User: The target is a bacterial ArsR/SmtB family transcription factor.

Target sequence: MKKSIVKNEDVLDEVALSISERDVELISSALTSPRRLQILKDVGAASGPYACTAISQSLQISAATLSYHIKELERAGLVEVIRDGKFMLLTLKREVLRAYAGYLSGF

Starting minibinder: SPPDVLENPVLLQYLLLNNPRELAELVTSEEILEEVKREYEELIKELENDPDEDRDKIIEAMKEGFRKFMEYVKEIN

Structure prediction before any mutation:
């Protein structure tokens, strides 16, 4: 995902997070899964990095299923994976989600 | 570290999917290799009964990750 500054004779300087058509495809695909949506909601509601073990317990899904869904969310740029020794934590990349929402709302 | 990864199934399987070379670099003994193999075999059996709509895709992804892992183990050693 790229940030860009657009200048032309009709527009003053502005900074916007831009998303490509490919980014839109990946995000749209990631959001088709009810489990991935719930992961995003749980991570987004947390006040900081959120433990993957808490997610697997809350959703009652296996480690393999969770790892796959985390991979898909990371590919879409929606989460960041933080490794802290044996712990694996997630944070929501809110700027990406906002850019996607802006893309949709700008139709 | 190998003990940290073996204690966290989510991290183990995340590495298998995303960075099997890193997991292979953690295999410093035959005992650790056999433990990863046992964990892999158990997760495949578990996944065969998973109700997730992506079950077959998840199984395929894990098998590919394991294949790459085994290739890297041989390459590194």

Reply: Every structure and binding effect discussed here is a computational prediction, not a measurement.

User: The first mutant is D50S. The binder's loop residue D50 forms a salt bridge with target R35 and a hydrogen bond with T65. Is the mutant better, worse or the same?

Reply: About the same, by prediction. S50 makes no lasting contact, and the binder's D52 loses its hydrogen bond to target H69, so these links appear dispensable. The start remains the template, the best design so far on which each mutant is built.

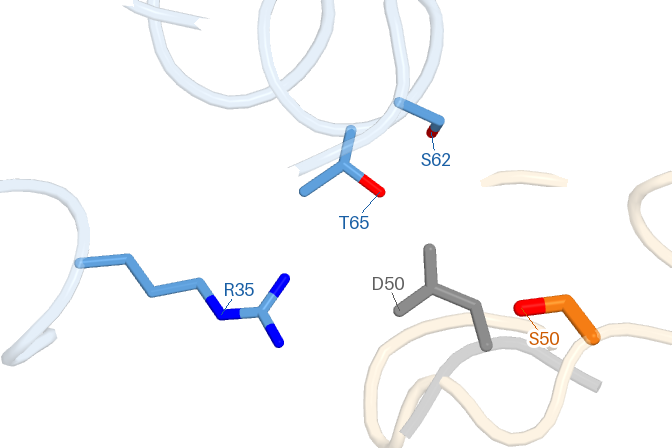
D50S is shown with the old side chain in gray, the new one in orange and target R35, S62 and T65 in blue. Each close-up shows one of several predicted models, with close polar atoms joined by dashes; a bond that most other predictions lack is treated as absent in the text.

User: Binder I58, in helix 4, rests against target T65 and Y68. Rate I58Y as positive, negative or null for affinity.

Reply: Negative, the prediction says. The mutant cannot be placed reliably on the target, so its contacts are unknown. A tyrosine ring may be too bulky for the space isoleucine fills.

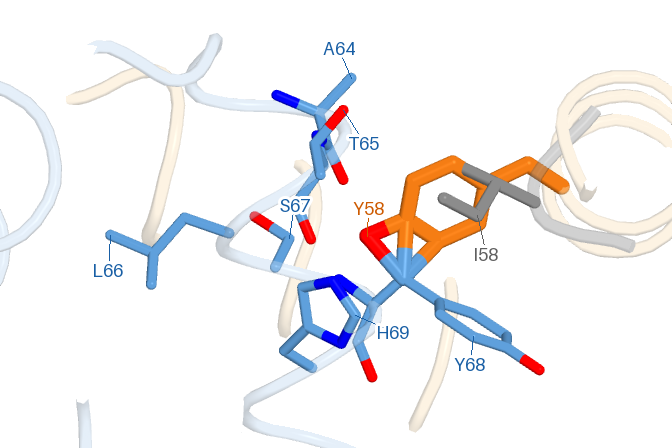
I58Y is shown with target A64, T65, Y68 and H69.

User: The binder's loop residue D54 forms a salt bridge with target R36. Would D54H strengthen binding?

Reply: No, it is predicted to weaken it. H54 lies against target Y68 and H69 instead of pairing with R36. That packing probably cannot replace a negative charge beside the target's arginines.

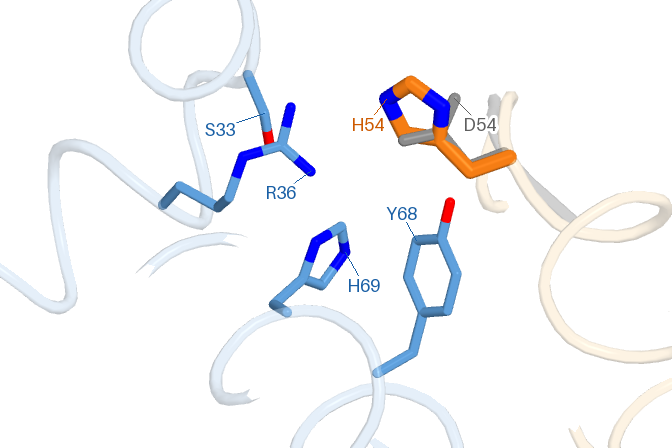
D54H is shown with target R36, Y68 and H69.

User: Binder L11 in helix 1 contacts target R83 and M88, D54 pairs with target R36, and K57 in helix 4 grazes target Y68. Do L11F, D54M and K57R together make a better binder?

Reply: No, a far poorer one is predicted, with no dependable bound structure. Removing the acid at 54 may contribute, as with D54H, but the three effects cannot be separated.

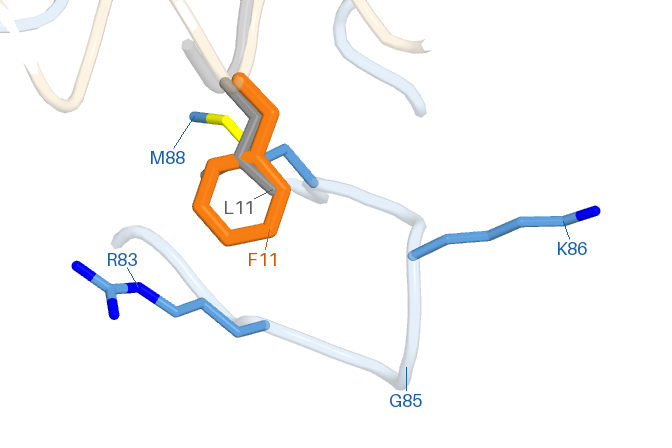
L11F is shown with target R83, K86 and M88.

User: Next are V10D, E22D and D52F. Binder V10 in helix 1 sits among target C52, A63, L66 and M88. E22 in helix 2 pairs with target R83, and loop residue D52 with target R35 and H69. Better, worse or the same?

Reply: Far worse in the prediction, and no trustworthy structure shows why. Burying a charge in the largely nonpolar pocket around position 10 is a plausible cause, though the other substitutions could each break a salt bridge.

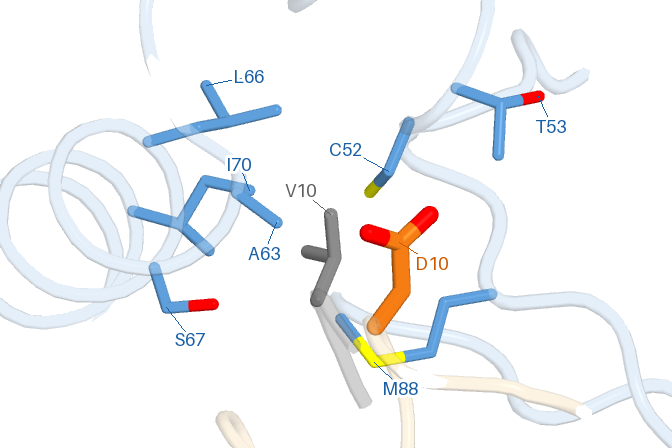
V10D is shown with target C52, A63, L66 and M88.

User: Binder N18, in helix 1, leans on target K71. How does N18T rate for affinity?

Reply: Strongly positive, as computed. T18 still meets K71, and the binder's L17 now reaches that lysine too. Threonine's methyl group may suit the hydrocarbon stem of the lysine better than an amide does, letting this end of the helix settle. This mutant becomes the template.

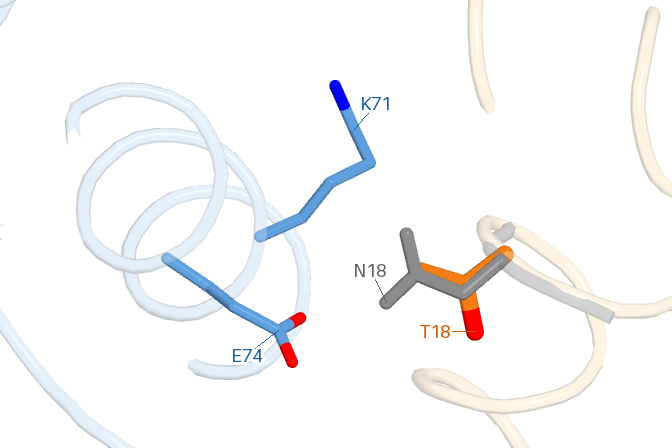
N18T is shown with target K71 and E74.

User: Binder V10 occupies the pocket by target L66, and Q13 on the same helix covers target A63 and A64. Would V10I with Q13F bind more strongly?

Reply: Yes, stronger binding is predicted. I10 keeps valine's contacts and adds target T53, while F13 lies over the same two alanines. Both offer more nonpolar surface to a nonpolar patch, which probably helps, though neither can be credited alone. Both join the template.

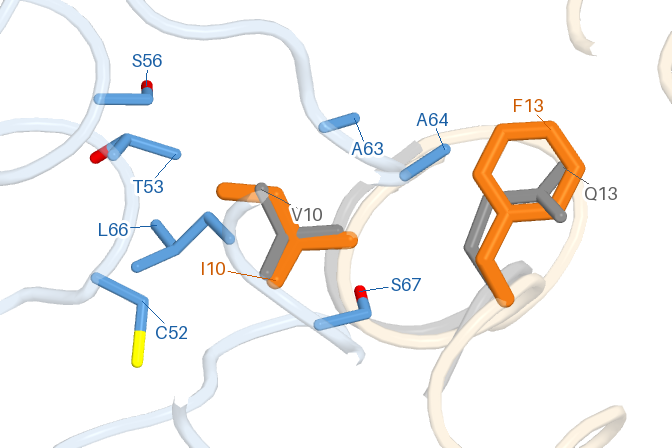
V10I and Q13F are shown with target C52, T53, A63, A64 and L66.

User: The binder's loop residue D4 touches target G85 and K86, and I10 fills its pocket out to target T53. Is D4E with I10V a better binder than the template?

Reply: No, they are predicted to be on par. E4 touches only target K86, and V10 loses target C52 and T53. Valine seems adequate here, hinting that F13 matters in the previous gain, although D4E clouds the comparison. The template keeps D4 and I10.

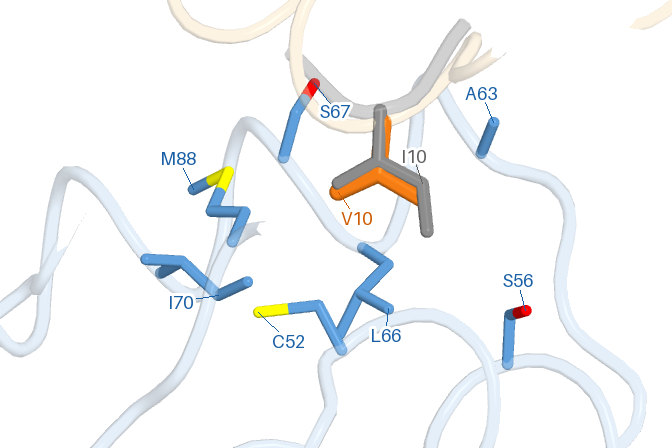
I10V is shown with target C52, A63, L66 and M88.

User: Now P9A, I10Y and Y14F, all in helix 1. P9 skims target A63 and S67, and I10 sits in the pocket. Y14 lies against target I70, V81 and M88 and hydrogen-bonds to E74. Better, worse or the same?

Reply: Worse, by prediction. A9 stays peripheral, Y10 gains a hydrogen bond to target S56 but leaves M88, and F14 has no hydroxyl for target E74. An oversized pocket residue or the missing hydroxyl could be responsible.

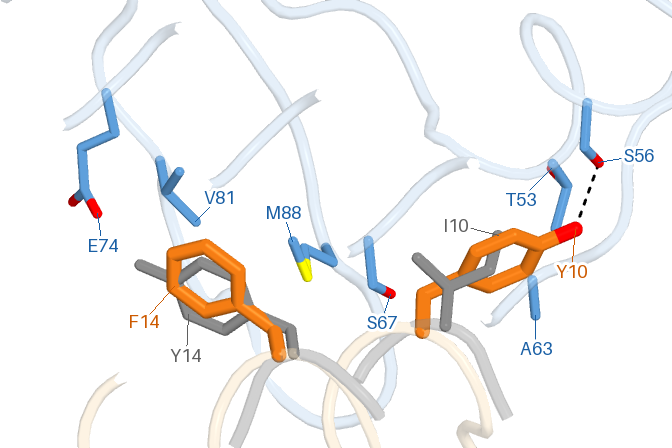
I10Y and Y14F are shown with target S56, A63, E74, V81 and M88.

User: The binder's loop residue E7 forms a salt bridge with target K86. Is E7K positive, negative or null?

Reply: Null is the expectation. K7 still touches K86, without the salt bridge. The pair may be exposed enough for water to screen the charges, making even a reversal cheap. E7 stays.

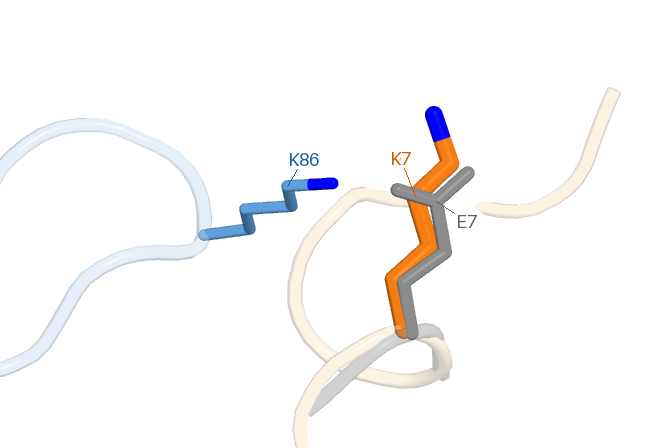
E7K is shown with target K86.

User: Binder E46 in helix 3 brushes target S62, D50 links to target R35 and T65, and D54 pairs with target R36. Would E46D, D50L and D54S together strengthen binding?

Reply: No, modelled binding weakens. D46 and S54 have no stable partners, L50 only grazes T65, and the binder's D52 loses its hydrogen bond to target H69. Taking two acids from a loop that faces two arginines is the likely cost.

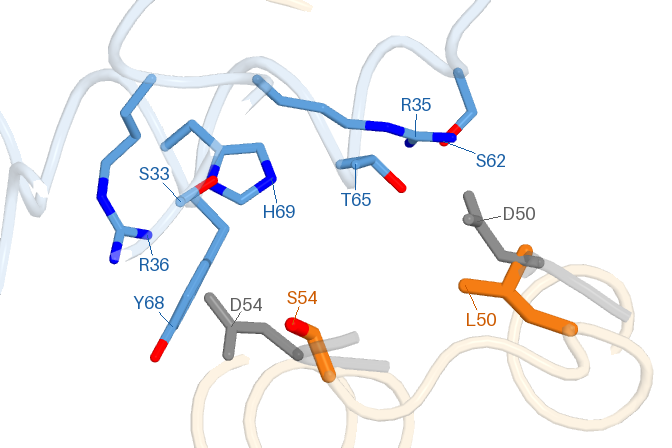
D50L and D54S are shown with target R35, R36, T65 and H69.

User: With binder D4 against target G85 and K86, and E46 just reaching target S62, does D4E plus E46K make a better binder?

Reply: No, the prediction puts it level with the template, which stays. E4 hydrogen-bonds to the backbone of K86, and K46 remains marginal. Both positions seem to lie on a tolerant rim.

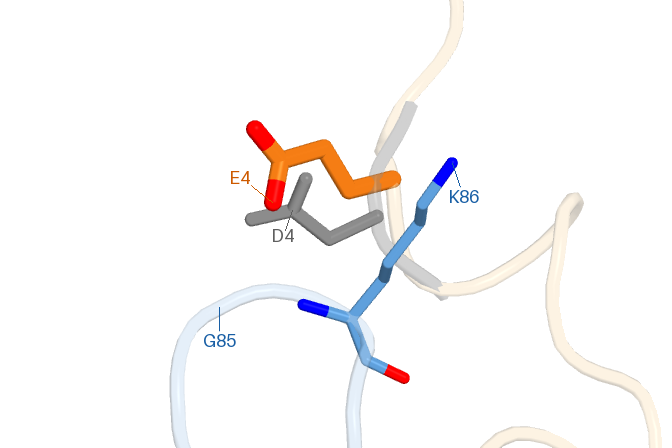
D4E is shown with target G85 and K86.

User: Binder L11 rests on target R83 and M88. Is L11W better, worse or the same?

Reply: About the same, as computed. W11 adds target V81 and F87, including a hydrogen bond to the F87 backbone. However, the binder loses E22's salt bridge to target R83 and some packing by D4 and Y14. Gains and losses plausibly cancel, and L11 stays.

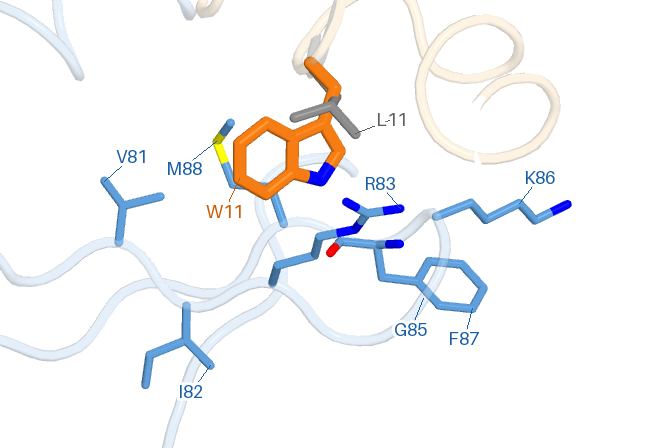
L11W is shown with target V81, R83, F87 and M88.

User: Rate L11W combined with L17E. Binder L17, in helix 1, lies across target S67, Y68 and K71.

Reply: Negative for predicted affinity. W11 makes the same contacts as before. E17 forms a salt bridge with K71 and a hydrogen bond to the Y68 backbone, but leaves S67. Since L11W alone is neutral, L17E is the likely cause: the new polar bonds may not repay the cost of stripping water from a carboxylate.

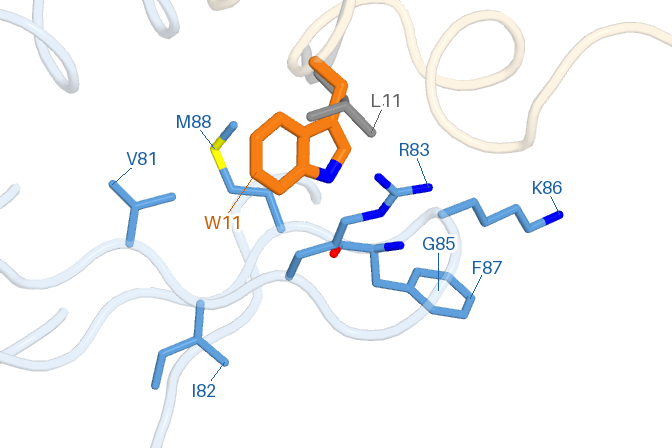
L11W is shown with target V81, R83, K86, F87 and M88.

User: Binder P9 has only glancing contact with target A63 and S67, while D52 pairs with target R35 and hydrogen-bonds to H69. Would P9W with D52W bind more strongly?

Reply: No, much weaker binding is predicted. W9 stays at the edge. W52 lies on target R35 and I61 without either polar bond, and the binder's D54 loses its bridge to target R36. A bulky ring may disrupt the acidic loop, though P9W could also contribute.

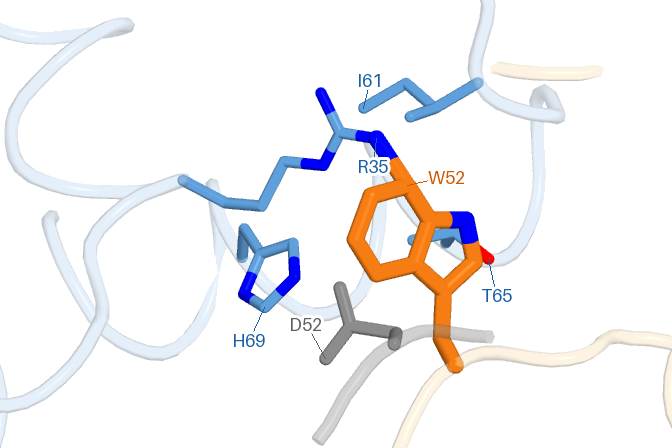
D52W is shown with target R35, I61, T65 and H69.

User: In the current template, D50 still links to target R35 and T65. Does D50S make a better binder in this setting?

Reply: No, the two are again on par in the prediction. S50 loses both links, D52 lets go of target H69, and D54 of target R36. The loop's individual bonds may therefore matter less than its overall charge and shape. D50 stays.

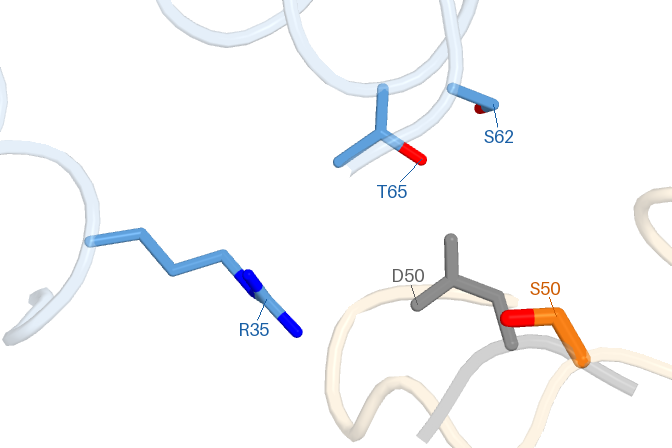
D50S is shown with target R35, S62 and T65.

User: Binder I10 fills the pocket by target L66, and Y14 spans target I70, E74, V81 and M88. Is I10V with Y14D better, worse or the same?

Reply: Far worse, by prediction. V10 keeps only target A63 and a backbone hydrogen bond to S67. D14 touches M88 and pairs with target R83, which loses the binder's L11 and E22. As I10V is tolerated alongside D4E, the likelier cause is a short, charged side chain replacing a ring on a nonpolar patch.

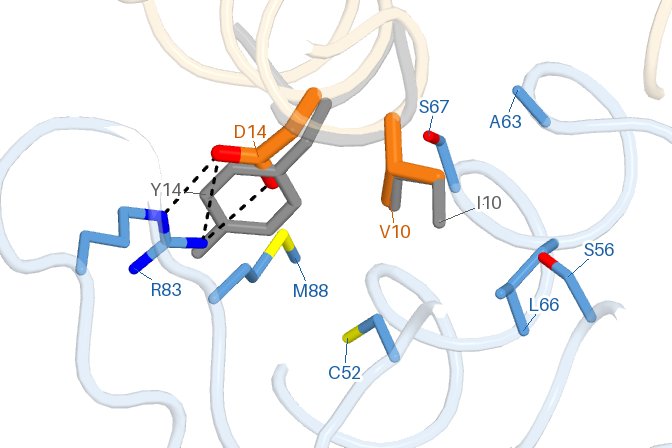
I10V and Y14D are shown with target A63, S67, R83 and M88.

User: In binder helix 3, E41 has no regular partner and L43 touches target A64. In the loop, D54 pairs with target R36. How do E41R, L43A and D54E rate together?

Reply: Positive, according to the prediction. R41 makes no stable contact, A43 hardly reaches A64, and E54 keeps the salt bridge. The longer acid may reach R36 more comfortably, but the contacts do not explain the gain. All three enter the template.

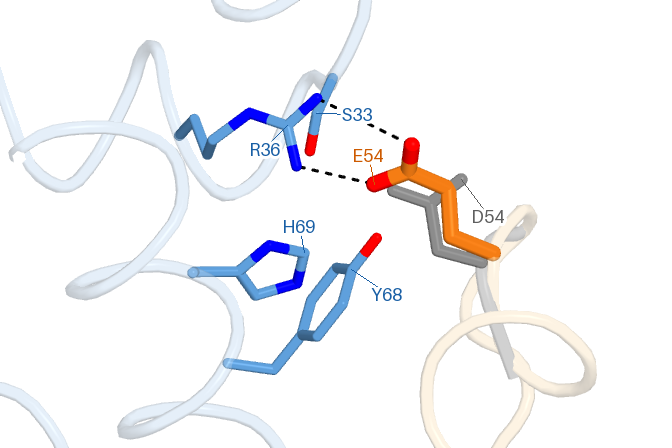
D54E is shown with target S33, R36, Y68 and H69.

User: Binder F13 covers target A63 and A64, Y14 spans target I70, E74, V81 and M88, and E46 now rests on target S62. Would F13S, Y14A and E46H strengthen binding?

Reply: No, it is expected to weaken. S13 keeps only A64, A14 only M88, and H46 scarcely meets S62. The binder's L11 and L17 also lose some packing. Removing two aromatic rings probably leaves helix 1 with too little surface against the target.

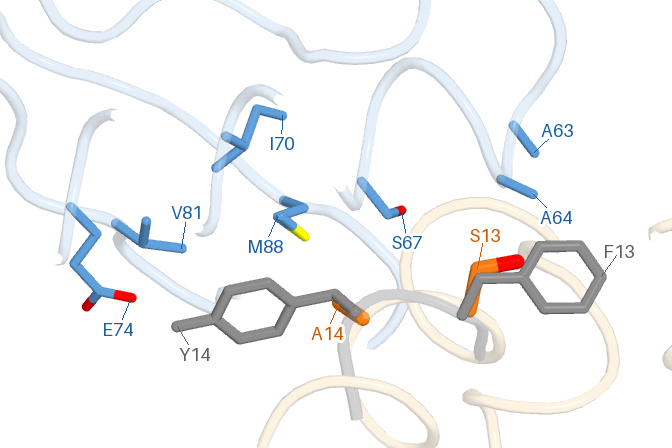
Y14A and F13S are shown with target A63, A64, I70, E74, V81 and M88.

User: Which design ranks best overall?

Reply: The template carrying V10I, Q13F, N18T, E41R, L43A and D54E. It is predicted to bind far better than the start, and its interface is modelled with confidence.

Its sequence: SPPDVLENPILLFYLLLTNPRELAELVTSEEILEEVKREYREAIKELENDPDEERDKIIEAMKEGFRKFMEYVKEIN

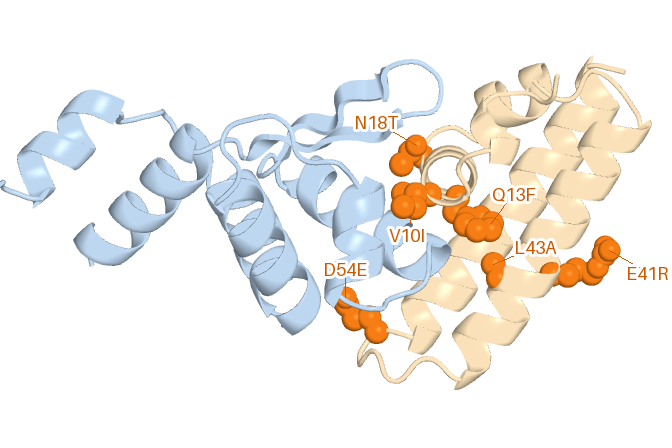
The whole final complex is shown with the target in pale blue, the binder in pale orange and the side chains that differ from the start as orange spheres.

User: What does this target want from a binder?

Reply: The predictions favor a largely nonpolar face on binder helix 1. Position 10 suits isoleucine or valine in the pocket around target A63, L66 and M88. Phenylalanine at 13 covers target A63 and A64, and tyrosine at 14 spans target I70, V81 and M88 while bonding to E74. Leucine at 17 and threonine at 18 meet target K71, with N18T the only gain traced to a single substitution.

They also favor an acidic binder loop near target R35 and R36, with aspartate at 52 and an acid at 54, and isoleucine over tyrosine at 58. Binder positions 4, 7, 11, 46 and 50 each tolerate at least one substitution.

The predictions disfavor charges at 10, 14 or 17, small residues in place of the rings at 13 and 14, and bulky rings at 10 or 52, although those lessons come from combined substitutions. An extra salt bridge or hydrogen bond is no assurance of better predicted binding when it comes at the expense of nonpolar packing.